Side-chain replacements in a nanobody against Lactococcus Spx

The starting design was a 119-residue nanobody, modelled against a helix and the adjoining loop and strand of the transcriptional regulator Spx from Lactococcus. All structures and effects on binding were computational calls on a predicted interface, and none was measured.

Target sequence: MMIKIYSFAEVNRRTKQARAWLLEHDLQHQMITKDNLTLDILKKILIVSDNGFDDVLISEQRTKIYKKMKSVTKMTTMQLFEKILENPKLLKEPIIFDDNKMLTGYNSEEIRKFLPRDRKK

Starting nanobody: QVQLVESGGGLVQAGGSLRLSCGASGTSDIFDYMGWYRQASGKQRELVASILIDGFTNYADSVKGRFTISRDNAKNTVYLQMNSLKPEDTAVYYCKASTLLYGRVSSYWGQGTQVTVSS

Here is the predicted structure of the unmutated complex.
Amino acid sequence: MMIKIYSFAEVNRRTKQARAWLLEHDLQHQMITKDNLTLDILKKILIVSDNGFDDVLISEQRTKIYKKMKSVTKMTTMQLFEKILENPKLLKEPIIFDDNKMLTGYNSEEIRKFLPRDRKK
Amino acid sequence: QVQLVESGGGLVQAGGSLRLSCGASGTSDIFDYMGWYRQASGKQRELVASILIDGFTNYADSVKGRFTISRDNAKNTVYLQMNSLKPEDTAVYYCKASTLLYGRVSSYWGQGTQVTVSS
Repeated sequence: MMIKIYSFAEVNRRTKQARAWLLEHDLQHQMITKDNLTLDILKKILIVSDNGFDDVLISEQRTKIYKKMKSVTKMTTMQLFEKILENPKLLKEPIIFDDNKMLTGYNSEEIRKFLPRDRKK
Repeated sequence: QVQLVESGGGLVQAGGSLRLSCGASGTSDIFDYMGWYRQASGKQRELVASILIDGFTNYADSVKGRFTISRDNAKNTVYLQMNSLKPEDTAVYYCKASTLLYGRVSSYWGQGTQVTVSS
């Protein structure tokens, strides 16, 4: 499985911590930035998230977006994807994911779930 | 055939300093990750310090404030300045360097240099 790290740009400290950890453990991974974020990548992130957009949107923007969806004009999933692609800063960073699981931010214990089974002691 | 060669190890009194160097040959590529690891007799190898290509550093808690990692990308070399050395710093120190290309990580290890800190 290919691990992917989304970050708006690679200057975020938590993104550098995650990248350093993956390199320390010799784990294959791909970097995704604002410049190569796609609709297909967003769909994959949501598939592996437990709580959909709640898990991946920054808290301030999540509150504003959800209130608009519920109170006046509901935004479709596709409209929300389009808004994120227009402004990738709406996403938390980093988002670390593979085909089965996801982590937002950096946590030295939780990131260990990306280790191969033979190294998860 | 990438080769990493450590130098600068030796015997030193507690409180002293050493500077380790690790040069890479057999490649013109600049490594995405370089790190220093150590292995004391009977123990598992542990990360001491690491540095990314852009200068972002990471340190084990046991060495923060005493050790400094740096790199010279033009020379393909990583350094470890070790100050205020303690007997528990006694170990074989290994250099590691890694590249990331199209998602693939390739890693290389040096053969190690002994650091012995006497009380």

Numbering runs sequentially along each chain rather than by an antibody scheme. The binder's CDR2 lay against target Arg13, Lys16, Gln17 and Ala20 on the helix. CDR1 met target Arg19, Leu23 and Glu24, with framework Leu47 also against Glu24. CDR3 reached from the helix end to target Asp26 in the loop and His29 in the strand. Each variant was made from the best design so far, called the parent sequence.

1. p.Phe56Asp + p.Ser107His. Binder Phe56 in CDR2 had rested against target Arg13, Lys16 and Gln17, and Ser107 in CDR3 had hydrogen-bonded to target Asp26. Judged against the parent sequence, the pair was predicted to confer greatly diminished binding. No reliable placement emerged. Aspartate might seem suited to basic neighbours, but it probably could not cover their long aliphatic stems as a ring did.

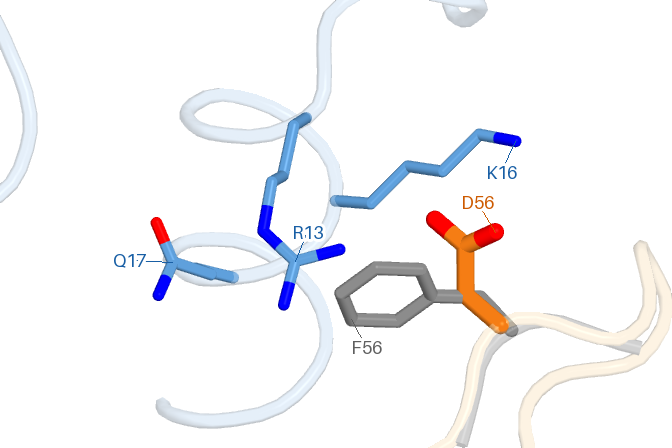
The p.Phe56Asp variant is laid onto the parent's pose, with the old side chain gray, the new one orange and target Arg13, Lys16 and Gln17 blue. Dashes in these pictures mark polar contacts in a single prediction; the text follows the consensus of the predictions, so the two can differ.

2. p.Leu52Val + p.Leu100Met. Binder Leu52 in CDR2 had contacted target Lys16 and Ala20, and Leu100 in CDR3 had lain against target His29. The variant was thought to leave the binder far less able to bind. Its position on Spx was uncertain. Both replacements stayed hydrophobic, which suggested that shape mattered at one or both sites.

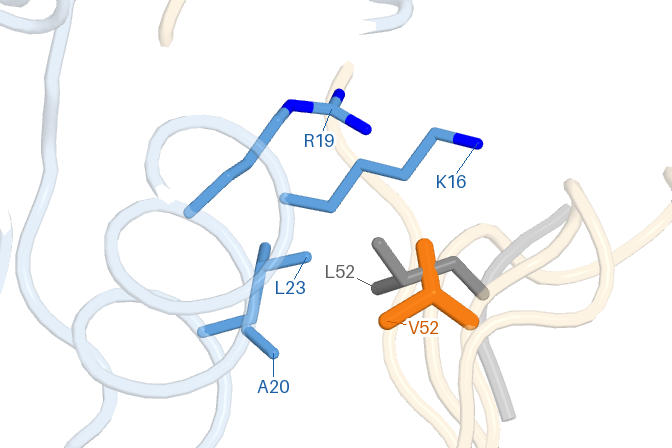
Replacement p.Leu52Val is shown with target Lys16, Arg19, Ala20 and Leu23.

3. p.Leu52Val + p.Lys96Ile. Binder Leu52 had touched target Lys16 and Ala20. Lys96 in CDR3 had formed a salt bridge with target Asp26 and hydrogen bonds to the backbone of Leu23 and Glu24. Carrying these replacements, the binder was probably much weaker than its parent. The model found no dependable pose. Lysine suits the exposed carbonyls at a helix end, and isoleucine could supply neither its charge nor its hydrogen bonds, although the shorter valine may also have contributed.

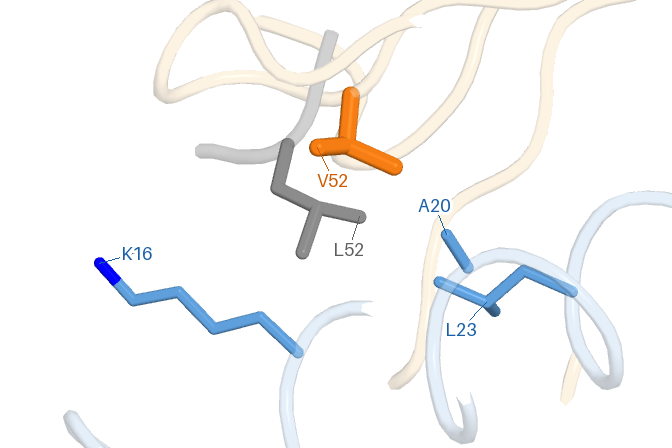
Replacement p.Leu52Val is shown with target Lys16, Ala20 and Leu23.

4. Change: p.Leu52Phe + p.Phe56Met, at binder residues that had together covered target Arg13, Lys16, Gln17 and Ala20. Predicted effect on the binder's hold: much looser. The complex could not be modelled with confidence. A ring at 52 may have crowded the helix, while flexible methionine lacked the flat face of Phe56.

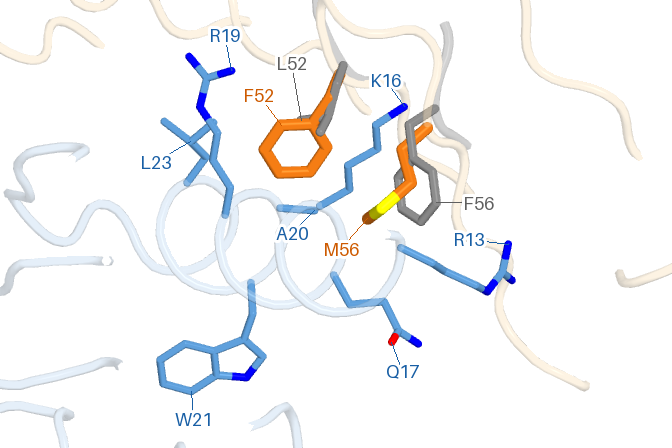
Replacements p.Leu52Phe + p.Phe56Met are laid onto the parent's pose near target Arg13, Lys16, Gln17 and Ala20.

5. p.Asp54Gln + p.Lys96Phe. Binder Asp54 in CDR2 had paired with target Lys16, and Lys96 had engaged target Asp26 and the helix end. Built from the parent sequence, this variant was predicted to be by far the weaker binder. No trustworthy arrangement appeared. Both replacements removed a charge from a salt bridge, a plausible cause, though their shares could not be separated.

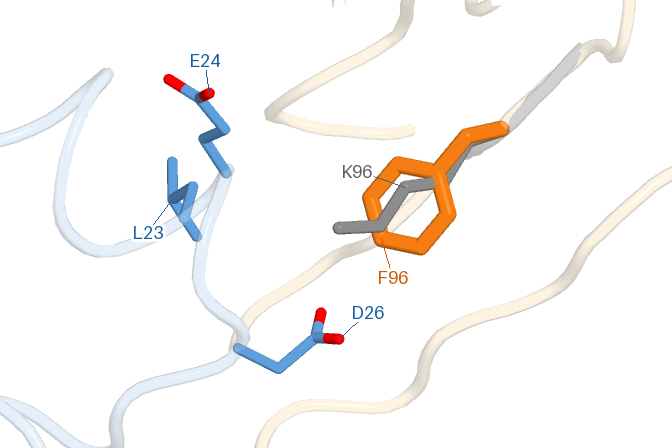
Replacement p.Lys96Phe is laid onto the parent's pose beside target Leu23, Glu24 and Asp26.

6. p.Phe56Leu + p.Leu100Ile. Binder Phe56 had covered target Arg13, Lys16 and Gln17, and Leu100 had met target His29. Relative to the parent, the pair conferred sharply diminished predicted binding. The docking was again unresolved. Leucine offers less surface than phenylalanine and isoleucine branches closer to the backbone, so either mild change may have spoiled a close fit.

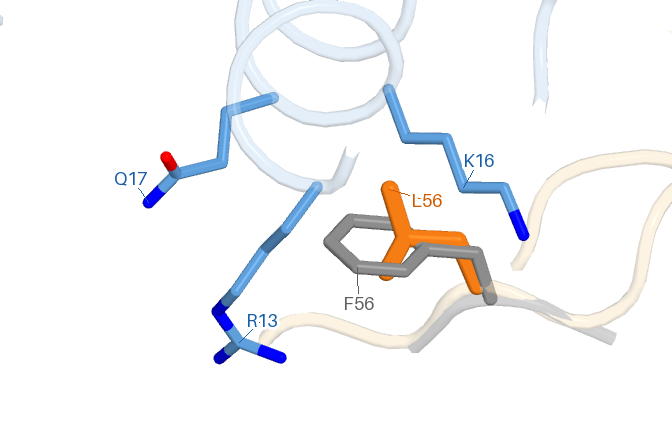
Replacement p.Phe56Leu is laid onto the parent's pose beside target Arg13, Lys16 and Gln17.

7. p.Tyr33Ile + p.Ser98Glu. Binder Tyr33 in CDR1 had leaned on target Leu23 and Glu24, and Ser98 in CDR3 had grazed target Leu23 and Asp26. The variant was expected to be much less able to bind. The nanobody adopted a different pose, with Ile33 against target Leu46 and Glu98 brushing target Asp50, Asn51 and Gly52. An acid close to target Asp26 may have disfavored the original site.

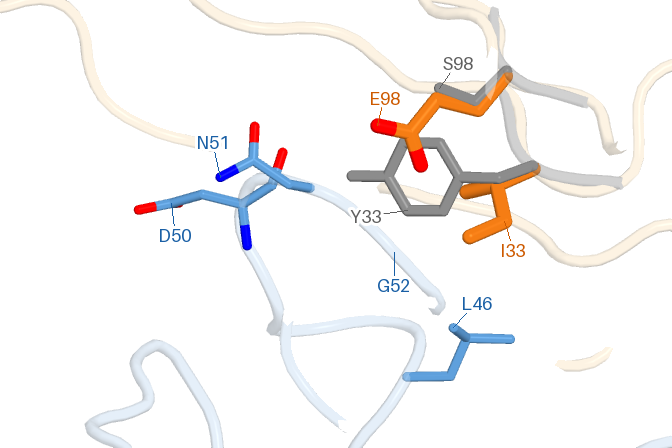
Replacements p.Tyr33Ile + p.Ser98Glu are shown near target Leu46, Asp50, Asn51 and Gly52, with the old binder laid onto the new pose.

8. p.Asp32Asn + p.Asp54Tyr. Binder Asp32 in CDR1 and Asp54 in CDR2 had made salt bridges with target Arg19 and Lys16, respectively. With these replacements, the binder was probably far weaker than the parent. Neither new residue kept a consistent contact with Spx. Neutral side chains presumably served this basic stretch of helix poorly.

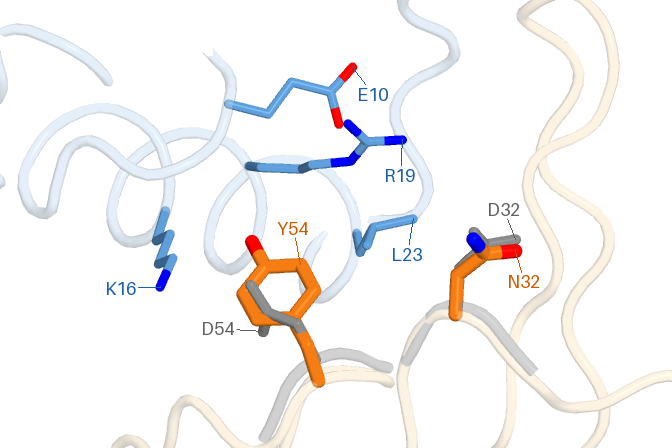
Replacements p.Asp32Asn + p.Asp54Tyr are shown with target Glu10, Lys16, Arg19 and Leu23.

9. Change: p.Leu52Phe + p.Ser107His, where binder Leu52 had met target Lys16 and Ala20 and Ser107 had bonded to target Asp26. Modelled effect on the hold: substantially looser. No convincing pose was obtained. Each replacement put a ring where a smaller side chain had fitted, so crowding was a possible cause.

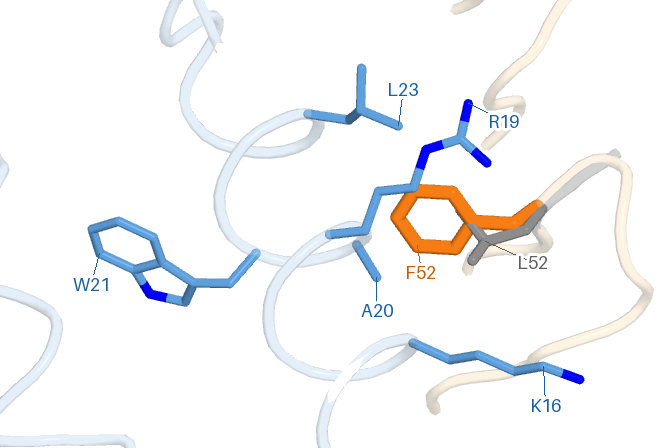
Replacement p.Leu52Phe is laid onto the parent's pose near target Lys16, Arg19, Ala20 and Leu23.

10. p.Tyr33Ala + p.Leu52Phe. Binder Tyr33 had contacted target Leu23 and Glu24, and Leu52 had contacted target Lys16 and Ala20. Derived from the same parent, the variant was computed to be much the weaker binder. Its placement remained in doubt. Alanine probably left Leu23 uncovered, but Phe52 had now fared badly with three different partners and was equally suspect.

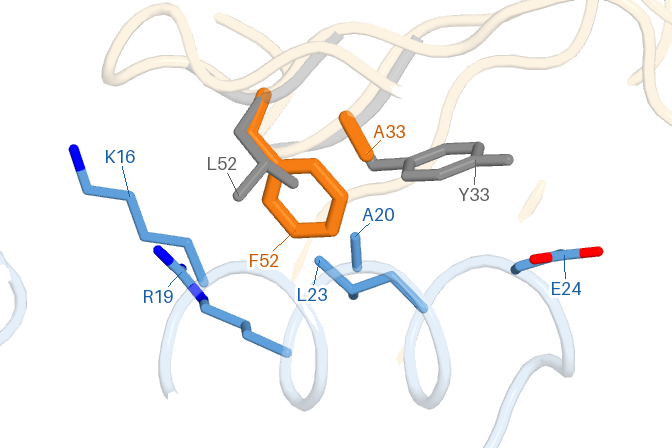
Replacements p.Tyr33Ala + p.Leu52Phe are laid onto the parent's pose near target Lys16, Ala20, Leu23 and Glu24.

11. p.Leu100Arg + p.Ser107Asn. Binder Leu100 had rested on target His29, and Ser107 had hydrogen-bonded to target Asp26. Against the parent, the pair was predicted to diminish binding greatly. Asn107 kept the bond to Asp26, but Arg100 only skimmed target Met31. Binder Gly103 lost its backbone-to-backbone bond with His29, and binder Val105 traded contact with Asp26 for a backbone hydrogen bond to target Gln28. CDR3 seemed to have slipped along the strand.

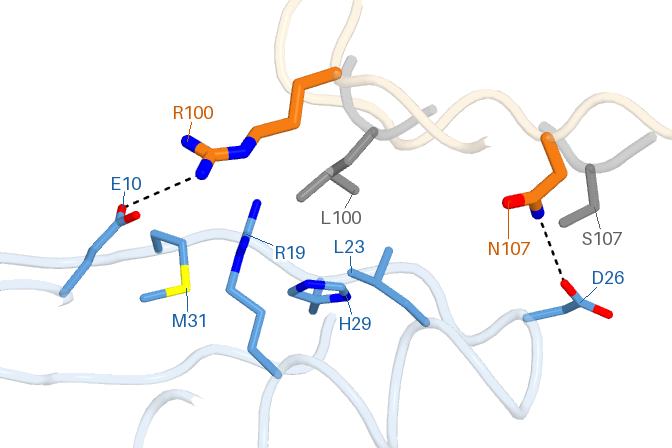
Replacements p.Leu100Arg + p.Ser107Asn are shown with target Asp26, His29 and Met31.

12. p.Ser98Ala + p.Arg104Ile. Both binder positions lay in CDR3, where Ser98 had lightly touched target Leu23 and Asp26 and Arg104 had grazed target Gln28. The variant was thought to leave the binder better able to bind, and it became the parent sequence. Ala98 made no persistent contact, and Ile104 still only brushed Gln28. These contacts did not explain the gain, and neither replacement was tested alone.

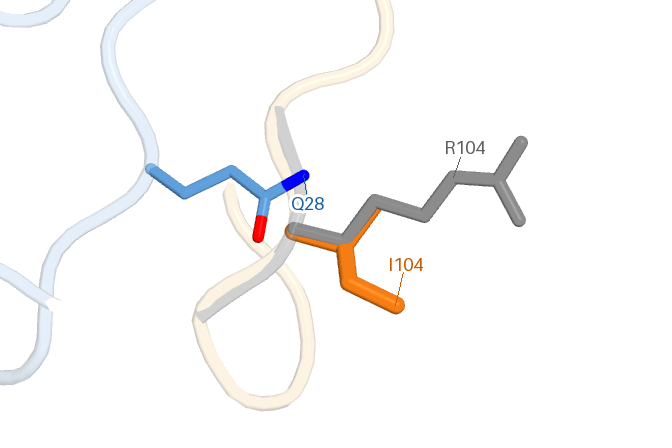
Replacement p.Arg104Ile is shown beside target Gln28.

13. p.Leu100Gln + p.Val105Asn. Binder Leu100 had lain against target His29, and Val105 in CDR3 against target Leu23 and Asp26. Carrying this pair, the binder was probably much weaker than its new parent. Gln100 touched target Gln28 and His29 and hydrogen-bonded to the side chain and backbone of His29, while Asn105 bonded to the Asp26 backbone. Binder Tyr37 gained contact with target Glu24, and the backbone bond from binder Gly103 moved from His29 to Gln28. The added polar contacts apparently did not repay the loss of hydrophobic cover and backbone pairing.

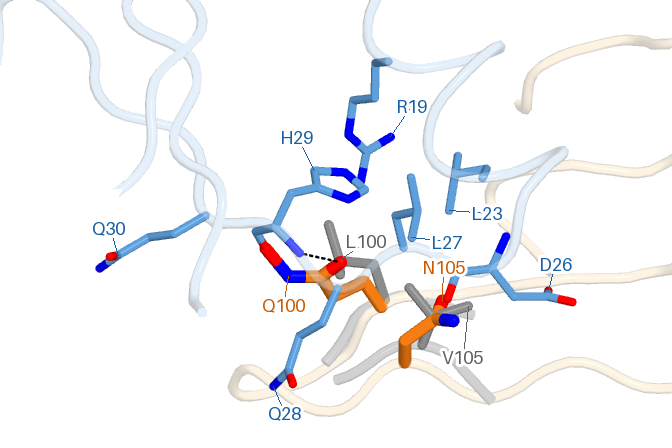
Replacements p.Leu100Gln + p.Val105Asn are shown with target Leu23, Asp26, Gln28 and His29.

14. Change: p.Gly103Asn + p.Val105Ile, where binder Gly103 had paired backbone to backbone with target His29 and Val105 had touched target Leu23 and Asp26. Predicted effect on the hold: looser. Asn103 lay against target Met2 and Gln30 without that backbone bond. Ile105 contacted target Asp26, Leu27 and Gln28 but left Leu23. The extra bulk may have displaced the loop.

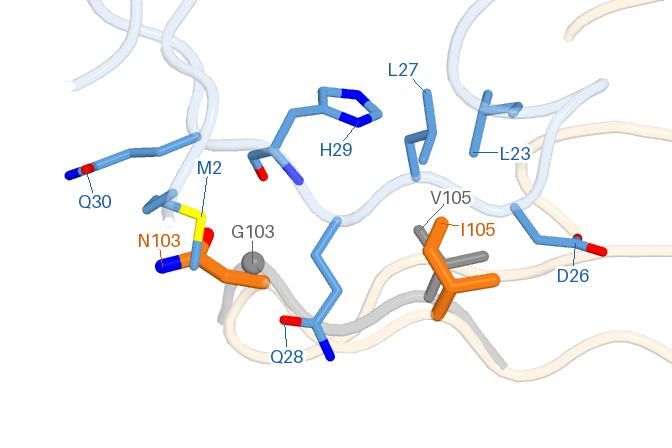
Replacements p.Gly103Asn + p.Val105Ile are shown with target Met2, Asp26, Leu27, Gln28, His29 and Gln30.

15. p.Asp32Ser + p.Asp54Lys. The binder's aspartates had paired with target Arg19 and Lys16, respectively. Made from the current parent, the variant was expected to be the weaker binder by a wide margin. Ser32 only grazed target Leu23, and Lys54 had no stable contact. As in variant 8, both salt bridges disappeared, and here target Lys16 may also have repelled the new lysine.

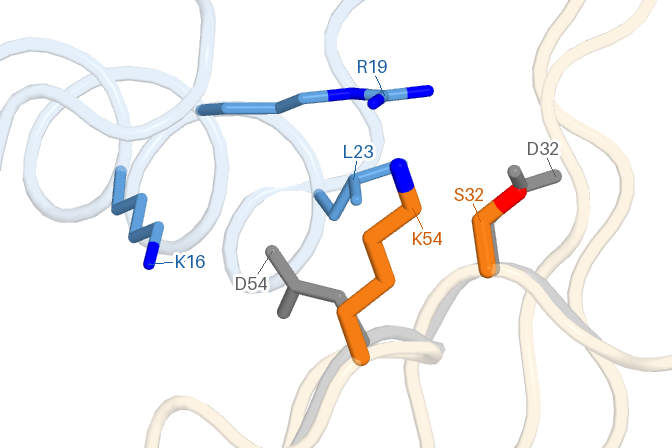
Replacements p.Asp32Ser + p.Asp54Lys are shown with target Lys16, Arg19 and Leu23.

16. p.Tyr33Leu + p.Ser106Thr. Binder Tyr33 had leaned on target Leu23 and Glu24, while Ser106 in CDR3 had made no steady contact. Judged against the parent, the pair was predicted to confer improved binding, and it was kept. Leu33 sat against target Ala20 and Leu23, and Thr106 stayed clear of Spx. Binder Ser50 now touched and hydrogen-bonded to target Glu24, and binder Tyr37 bonded to that residue's backbone. Leucine may have fitted the nonpolar patch and opened access to Glu24 in a way that tiny alanine or beta-branched isoleucine could not. Each had a different partner, however, and an indirect effect of Thr106 remained possible.

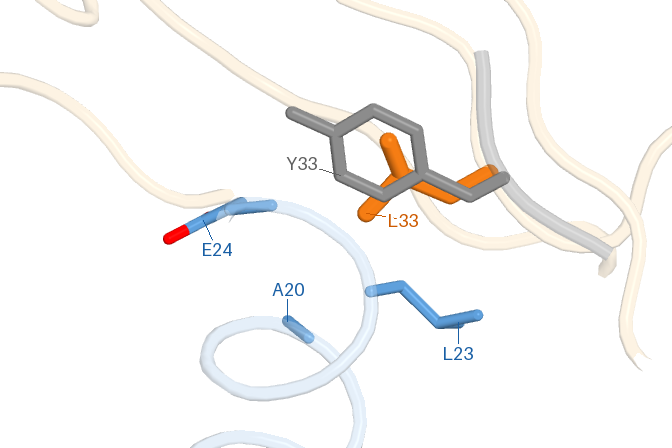
Replacement p.Tyr33Leu is shown with target Ala20, Leu23 and Glu24.

The best design carried p.Tyr33Leu + p.Ser98Ala + p.Arg104Ile + p.Ser106Thr. It had a confidently modelled interface and was predicted to bind better than the starting design.

Final nanobody: QVQLVESGGGLVQAGGSLRLSCGASGTSDIFDLMGWYRQASGKQRELVASILIDGFTNYADSVKGRFTISRDNAKNTVYLQMNSLKPEDTAVYYCKAATLLYGIVTSYWGQGTQVTVSS

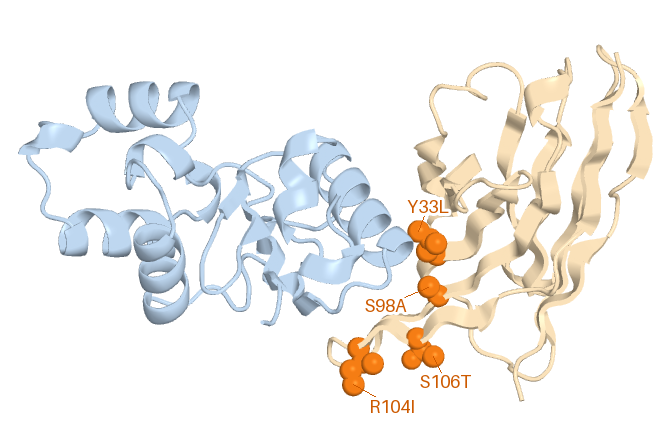
The whole final complex is shown with the target pale blue, the binder pale orange and the side chains that differ from the start as orange spheres.

Because replacements came in pairs, the preferences at single positions remained inferences. Along the target helix, the predictions favored binder Phe56 over Arg13, Lys16 and Gln17, an acid at binder 54 facing Lys16, and leucines at binder 52 and 33 around Ala20. Target Glu24 was served by binder Leu47 and by hydrogen bonds from Ser50 and Tyr37. Binder Asp32 was retained, although its salt bridge with target Arg19 was not among the final contacts.

Beyond the helix, the predictions favored binder Lys96 at the exposed carbonyls and target Asp26, with a small hydrogen-bond donor such as Ser107 nearby. They also favored compact Val105 against target Leu23, and Leu100 and Gly103 meeting target His29 through side chain and backbone, respectively. They disfavored removing the charges at binder 54 and 96, resizing Leu52, giving up the ring at 56, placing an acid at 98, or disturbing the backbone pairing with target His29, even in exchange for new hydrogen bonds.